Client: The target is a DJ-1/PfpI domain-containing protein from Bacillaceae, with this sequence: MKKKVLVYLYPQFREVEIMTTLSIIGKKYEVLPFSLLPGTVTSECGLMMQPTIKMKNISPMDYEMLIIPGGKQAFTQGNPRLLHLLQVFDREGIKIAAIGNGAAILGRAGILNGKSYTISLREEEFTKTANWLNGTYVAKQIVEDKNLLTAKSHAYIDFGLMIGDRLQCFDGLEEYNFFKGTSSF

The starting minibinder is: SGLNYDLFGAKKDPKKAIEAMKEFAKKQGGLTDEEVEELLKEAKDDPEYFLQLIEAKVVVKAGQDEDYVRALLEYNTGLTPEQIEEVLRIVFGR

Predicted starting complex, target first:
Amino acid sequence: MKKKVLVYLYPQFREVEIMTTLSIIGKKYEVLPFSLLPGTVTSECGLMMQPTIKMKNISPMDYEMLIIPGGKQAFTQGNPRLLHLLQVFDREGIKIAAIGNGAAILGRAGILNGKSYTISLREEEFTKTANWLNGTYVAKQIVEDKNLLTAKSHAYIDFGLMIGDRLQCFDGLEEYNFFKGTSSF
Amino acid sequence: SGLNYDLFGAKKDPKKAIEAMKEFAKKQGGLTDEEVEELLKEAKDDPEYFLQLIEAKVVVKAGQDEDYVRALLEYNTGLTPEQIEEVLRIVFGR
Repeated sequence: MKKKVLVYLYPQFREVEIMTTLSIIGKKYEVLPFSLLPGTVTSECGLMMQPTIKMKNISPMDYEMLIIPGGKQAFTQGNPRLLHLLQVFDREGIKIAAIGNGAAILGRAGILNGKSYTISLREEEFTKTANWLNGTYVAKQIVEDKNLLTAKSHAYIDFGLMIGDRLQCFDGLEEYNFFKGTSSF
Repeated sequence: SGLNYDLFGAKKDPKKAIEAMKEFAKKQGGLTDEEVEELLKEAKDDPEYFLQLIEAKVVVKAGQDEDYVRALLEYNTGLTPEQIEEVLRIVFGR
């Protein structure tokens, strides 16, 4: 039976931040998108994505990782069930990967406390999130601390490469170099 | 399995779960003390119902309308249509 990875989709999520990751892991993992509302979720660039699992049906221990993209609506992602689901994943030590301002959702859930993280925030977003970001900010492209992986928005290639490595997705150096953009072929 | 996770530990310790939900509603949900106590009275010490009221109220305060909240509850909870309409009456002040 294929191992599973959850992906949280919400309106205007920044698809570029996760597509490389999903391409890397999709060969070996069942990728299960979920959302808060029925129907498709439209990404920032207009891609319509259909979630395949309801949040109420998620059993956290069935999953190897939860992936959270950033997006224009990241700061409205405060549903108590979502935030508590994140706390359960964190308490169980299940991998959580967030990119861009998606790490603010982790902060809102309180799971950055006692951990190092990175984040991409626009100046106008800082005041909305100041009370949520109680971890140790590290000015690097990607930060891994315990079960959390966080990345700057622009580091979406390295985010995918690190996740692929942690989930043992690469069959060889050629595949890794393809996604890294260093393939001569 | 389709087994739901135990929200705030409510199945094991309902009283402790209610206290955790109150703190969560204020610190993460942006509800006032008064709003939380009003919802708690409506919930009659039922932790699952209390969480459902908190979920709806947070979204209402964020400016979402009745149709949005109904869809959210239908999709994410096991509430009956009658129960959902009762939640809507409570959180919209009707």

Consultant: Every structure and effect on binding I describe is computed, not measured in an experiment.

Client: Binder Tyr5 rests against target Pro60, Leu85 and Val88, and binder Thr77's backbone hydrogen-bonds to target Lys56. Does Y5M with T77Y improve affinity?

Consultant: No, predicted affinity drops sharply, and no reliable binding pose emerges. Losing an aromatic ring from that hydrophobic patch may hurt, but either edit could be responsible.

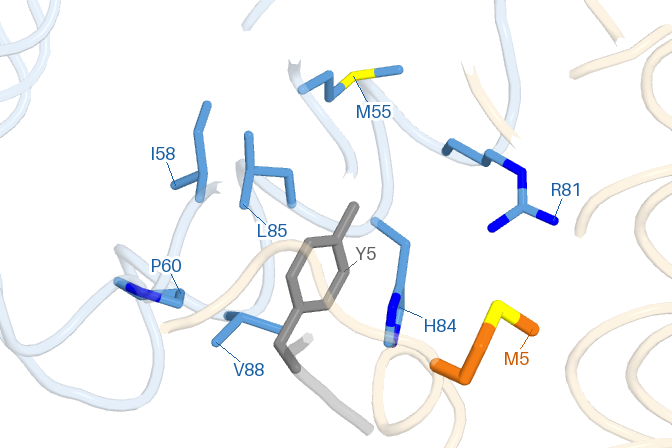
Y5M overlaid on the earlier pose, with the old side chain gray, the new one orange, and target residues including Pro60, Leu85 and Val88 blue. Here and below, any dashes link polar atoms that lie close in one sampled model; the discussion ignores those that don't recur across predictions.

Client: Binder Leu7 grazes target Arg81 and His84, while binder Asn76 hydrogen-bonds to target Leu36's backbone. Would you expect L7G with N76E to help engagement?

Consultant: No, it should hinder engagement badly. The binder has no convincing placement. Glycine may loosen the loop, or glutamate may suit Asn76's site poorly.

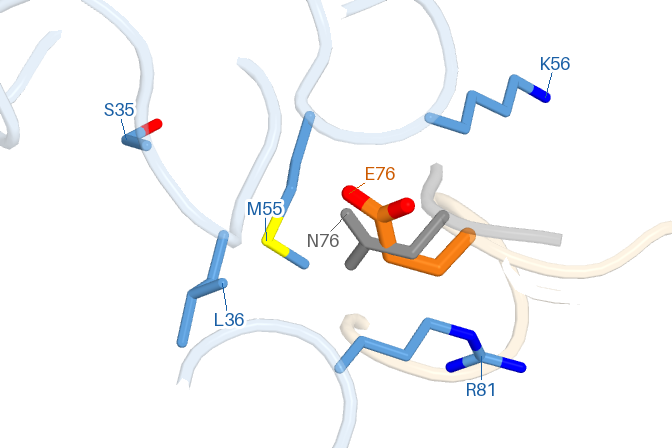
N76E beside target Leu36, Met55 and Arg81.

Client: Binder Asn4 brushes target Lys56, Asn57 and Ile58; binder Tyr75 covers target Leu36, Leu37, Pro38 and Lys54. Does N4W with Y75N compromise binding?

Consultant: No, it is predicted to roughly match the parent sequence, which stays. Trp4 meets target Ser59, while Asn75 keeps the tyrosine's partners except Lys54 and hydrogen-bonds to target Leu36's backbone. Gains and losses may cancel.

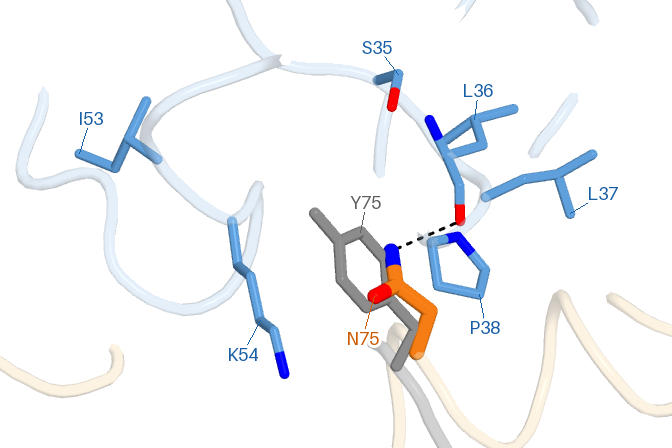
Y75N beside target Leu36, Leu37, Pro38 and Lys54.

Client: In the binder's third helix, Gln52 skims target Arg81 and Val59 has no lasting contact. Can you tell me whether Q52I with V59E improves affinity?

Consultant: Yes, predicted affinity improves greatly, and this becomes the parent sequence. Ile52 still only skims Arg81, and Glu59 lightly touches target Leu36, Thr76 and Asn79. Binder Leu7, Leu51 and Val58 gain packing on target Arg81, Pro80 and Gly78 respectively, though binder Phe8 and Leu72 lose contacts. The helix may sit better, but neither edit can take sole credit.

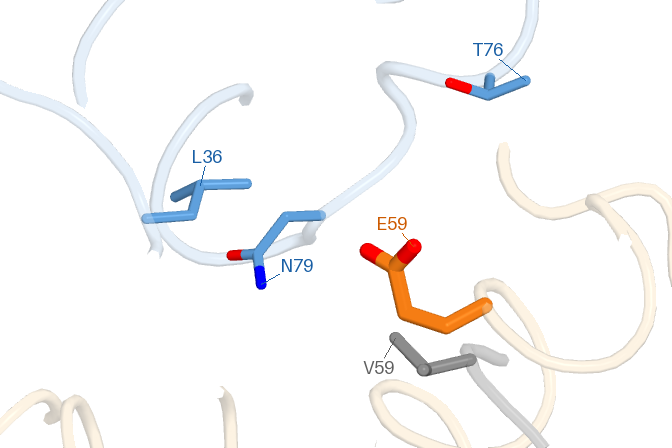
V59E near target Leu36, Thr76 and Asn79.

Client: Gly29, in the binder's first helix, just reaches target Arg108. Would G29P help engagement?

Consultant: No, it should hinder it. Pro29 packs against target Arg108 and Trp132, but binder Gln28 now bonds to Arg108 through its side chain instead of its backbone. Proline may strain the helix.

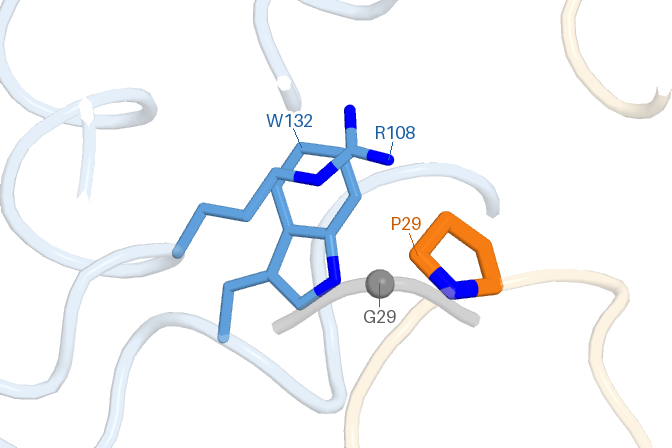
G29P near target Arg108 and Trp132, with the old binder overlaid on the new pose.

Client: Binder Tyr5 now touches target Leu85. Binder Glu55 lies against target Asn79, Pro80 and Arg81, hydrogen-bonding to Asn79 and salt-bridging to Arg81. Does Y5M with E55T compromise binding?

Consultant: Yes, severely in the prediction, which gives no dependable pose. Short, neutral threonine cannot keep the salt bridge, though Y5M may also contribute.

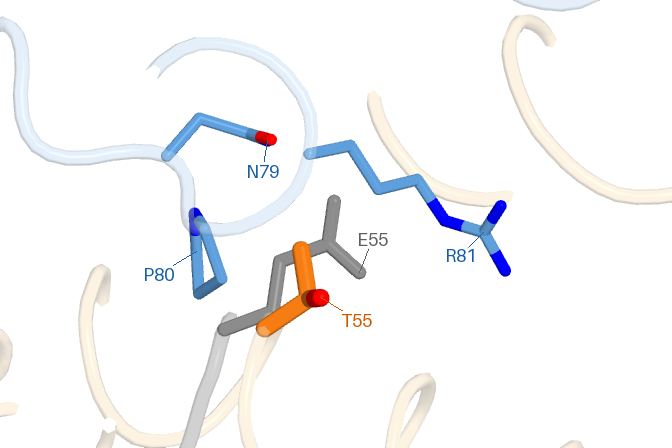
E55T beside target Asn79, Pro80 and Arg81.

Client: Binder Gly2 grazes target Lys56, and binder Asn76 bonds to target Leu36's backbone. Does G2W with N76R improve affinity?

Consultant: No, computed affinity falls steeply. Trp2 packs broadly and bonds to the backbones of target Met55 and Ile58. Arg76 bonds to target Asn79 but sits near target Arg81, which loses its packing with binder Glu55. Repulsion between the arginines may outweigh the added contacts.

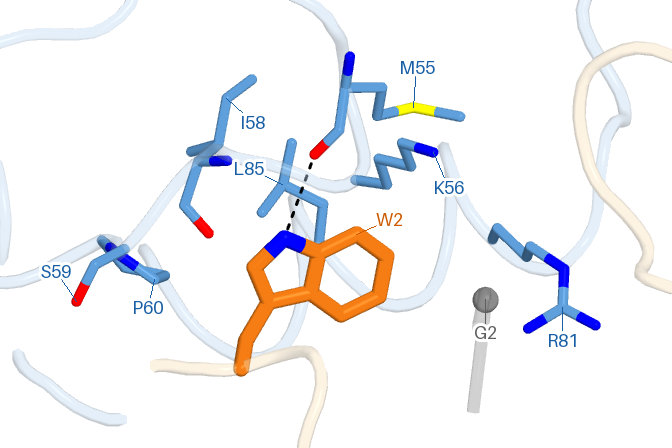
G2W near target Met55, Ile58 and Pro60, with the old binder overlaid on the new pose.

Client: Binder Gln28 leans on target Leu83 and Arg108, its backbone bonding to the latter. Would you expect Q28N to help?

Consultant: No, modelled engagement seems unaffected, so the edit is not kept. Asn28 retains that bond and adds one to Arg108's backbone, perhaps making up for the packing it loses.

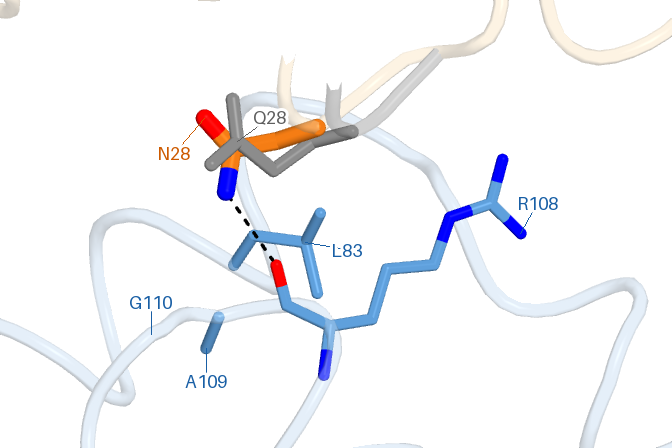
Q28N beside target Leu83 and Arg108.

Client: Binder Asn4 brushes target Lys56, and binder Glu59 skims target Leu36, Thr76 and Asn79. Does N4S with E59Y compromise binding?

Consultant: Yes, it compromises predicted binding. Ser4 has no stable contact. Tyr59 packs and hydrogen-bonds with target Asn79, but binder Val58 and Ala62 lose their packing, so the ring may displace the helix.

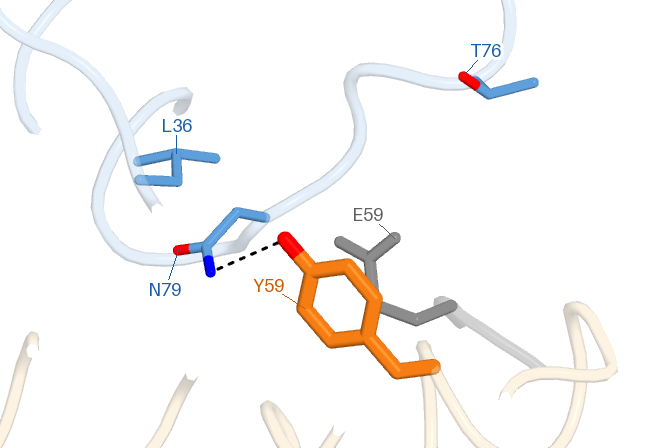
E59Y near target Leu36, Thr76 and Asn79.

Client: Binder Glu48 has no regular partner, while binder Ala62 rests on target Thr76. Does E48Q with A62N improve affinity?

Consultant: No, predicted affinity drops. Gln48 remains unengaged, and Asn62 bonds to target Thr76's backbone. The contacts don't explain the decline.

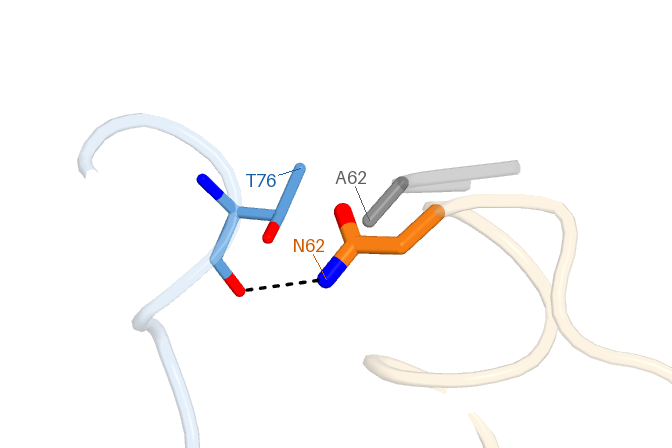
A62N beside target Thr76.

Client: Would E55W, replacing the binder glutamate that holds target Asn79 and Arg81, help engagement?

Consultant: No, it should hinder it greatly, and no trustworthy pose appears. Tryptophan probably cannot replace the charge pairing and may be too bulky.

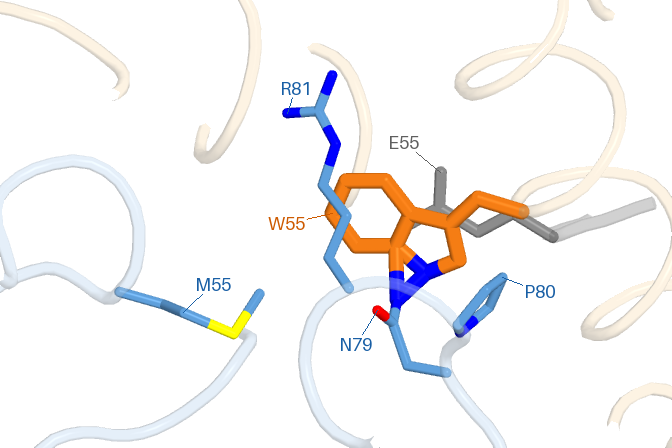
E55W beside target Asn79, Pro80 and Arg81.

Client: Binder Gln28 contacts target Leu83 and Arg108, and binder Asn76 bonds to target Leu36. Does Q28Y with N76L compromise binding?

Consultant: No, predicted binding about matches the parent sequence, which stands. Tyr28 keeps the backbone bond and meets target Ala109. Leu76 trades the hydrogen bond for packing on target Leu36 and Arg81, suggesting that bond is replaceable.

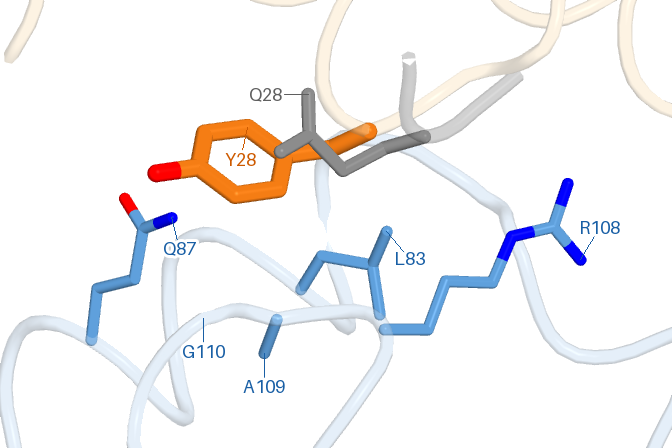
Q28Y in the paired variant, near target Leu83, Arg108 and Ala109.

Client: Does Q28Y alone, at that same contact with target Leu83 and Arg108, improve affinity?

Consultant: No, computed affinity drops. Tyr28 lies along target Arg108, Ala109 and Gly110 but leaves Leu83, and binder Leu7 and Ala62 lose packing. By comparison, N76L probably offsets a cost of the tyrosine in the paired variant.

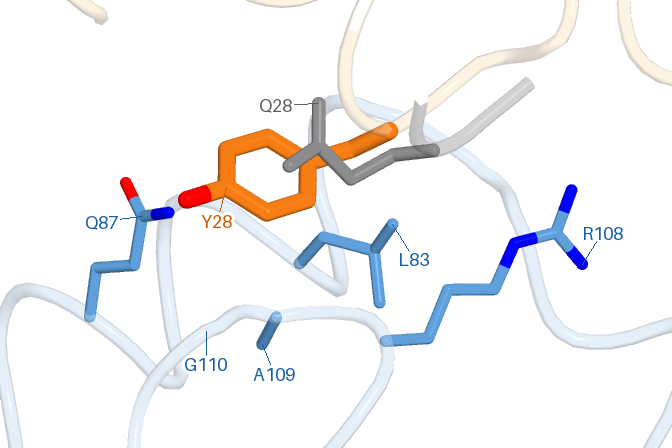
Q28Y alone, near target Arg108, Ala109 and Gly110.

Client: Would you expect E55F to help, where binder Glu55 meets target Asn79, Pro80 and Arg81?

Consultant: No, it should hinder engagement severely, with no credible pose. Like threonine and tryptophan, phenylalanine lacks the carboxylate this site seems to need.

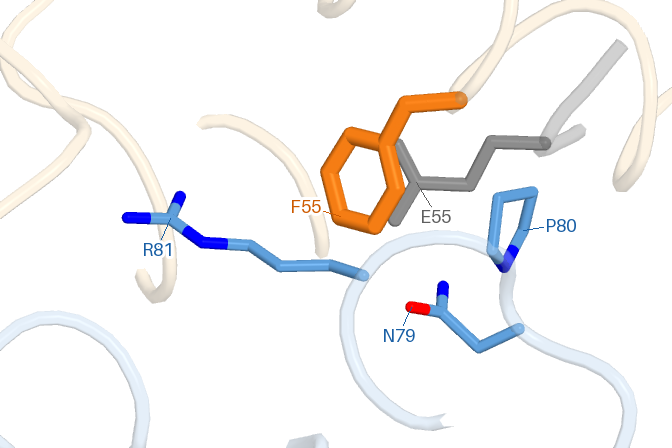
E55F beside target Asn79, Pro80 and Arg81.

Client: Binder loop residues Lys44 and Gly78 make no consistent target contact. Does K44G with G78D compromise binding?

Consultant: No, it's a predicted improvement, and both edits join the parent sequence. Gly44 stays unengaged, while Asp78 forms a salt bridge with target Lys56. That pairing is a plausible cause, though the edits come together and other contacts shift.

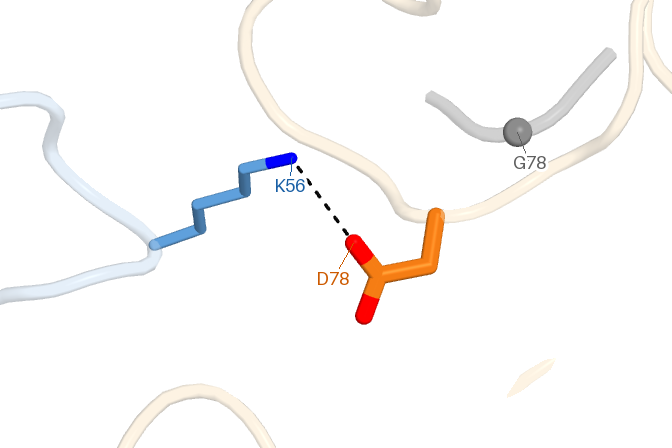
G78D beside target Lys56.

Client: In this parent sequence, Leu51 in the third helix has no persistent target contact. Does L51F improve affinity?

Consultant: Yes, predicted affinity improves greatly, and the edit is kept. Phe51 packs against target Pro80, Arg81 and His84. The larger ring probably fills space that leucine reaches poorly.

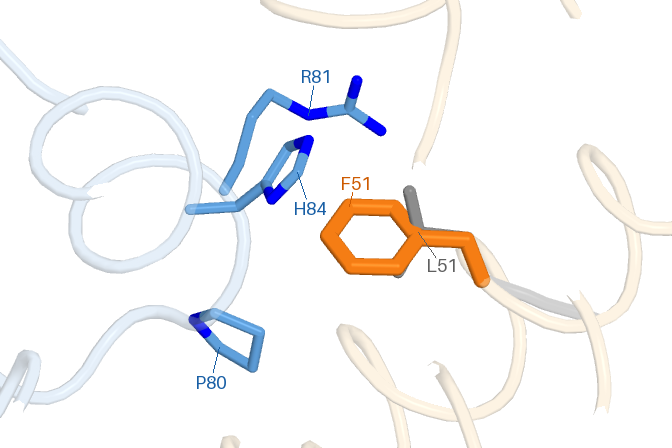
L51F beside target Pro80, Arg81 and His84.

Client: Which variant is best overall?

Consultant: The one carrying K44G, L51F, Q52I, V59E and G78D, which is predicted to bind far better than the start: SGLNYDLFGAKKDPKKAIEAMKEFAKKQGGLTDEEVEELLKEAGDDPEYFFILIEAKVEVKAGQDEDYVRALLEYNTDLTPEQIEEVLRIVFGR

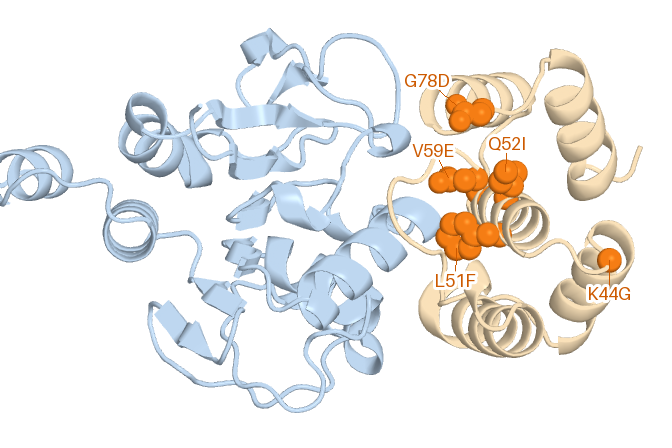
The final complex, with the target pale blue, the binder pale orange and side chains that differ from the start as orange spheres.

Client: What does this target want from a binder?

Consultant: The predictions favor glutamate at binder position 55, facing target Asn79 and Arg81, and phenylalanine at 51, against target Pro80, Arg81 and His84. Single edits support both. Paired edits more tentatively support Ile52 with Glu59, which ends up bonding to target Asn79, and Asp78 opposite target Lys56.

Around these, the best model keeps hydrophobic packing: binder Tyr5 on target Pro60, Leu85 and Val88, binder Phe24 on target Pro80 and Leu83, and binder Tyr68, Leu72 and Tyr75 around target Leu37.

Elsewhere on the binder, the predictions favor glutamine or asparagine at 28 and asparagine or leucine at 76. They disfavor replacing Glu55, proline at 29, and tyrosine alone at 28. Methionine at 5, tyrosine at 59, asparagine at 62 and either charge at 76 are also suspect, though each appears only alongside another edit.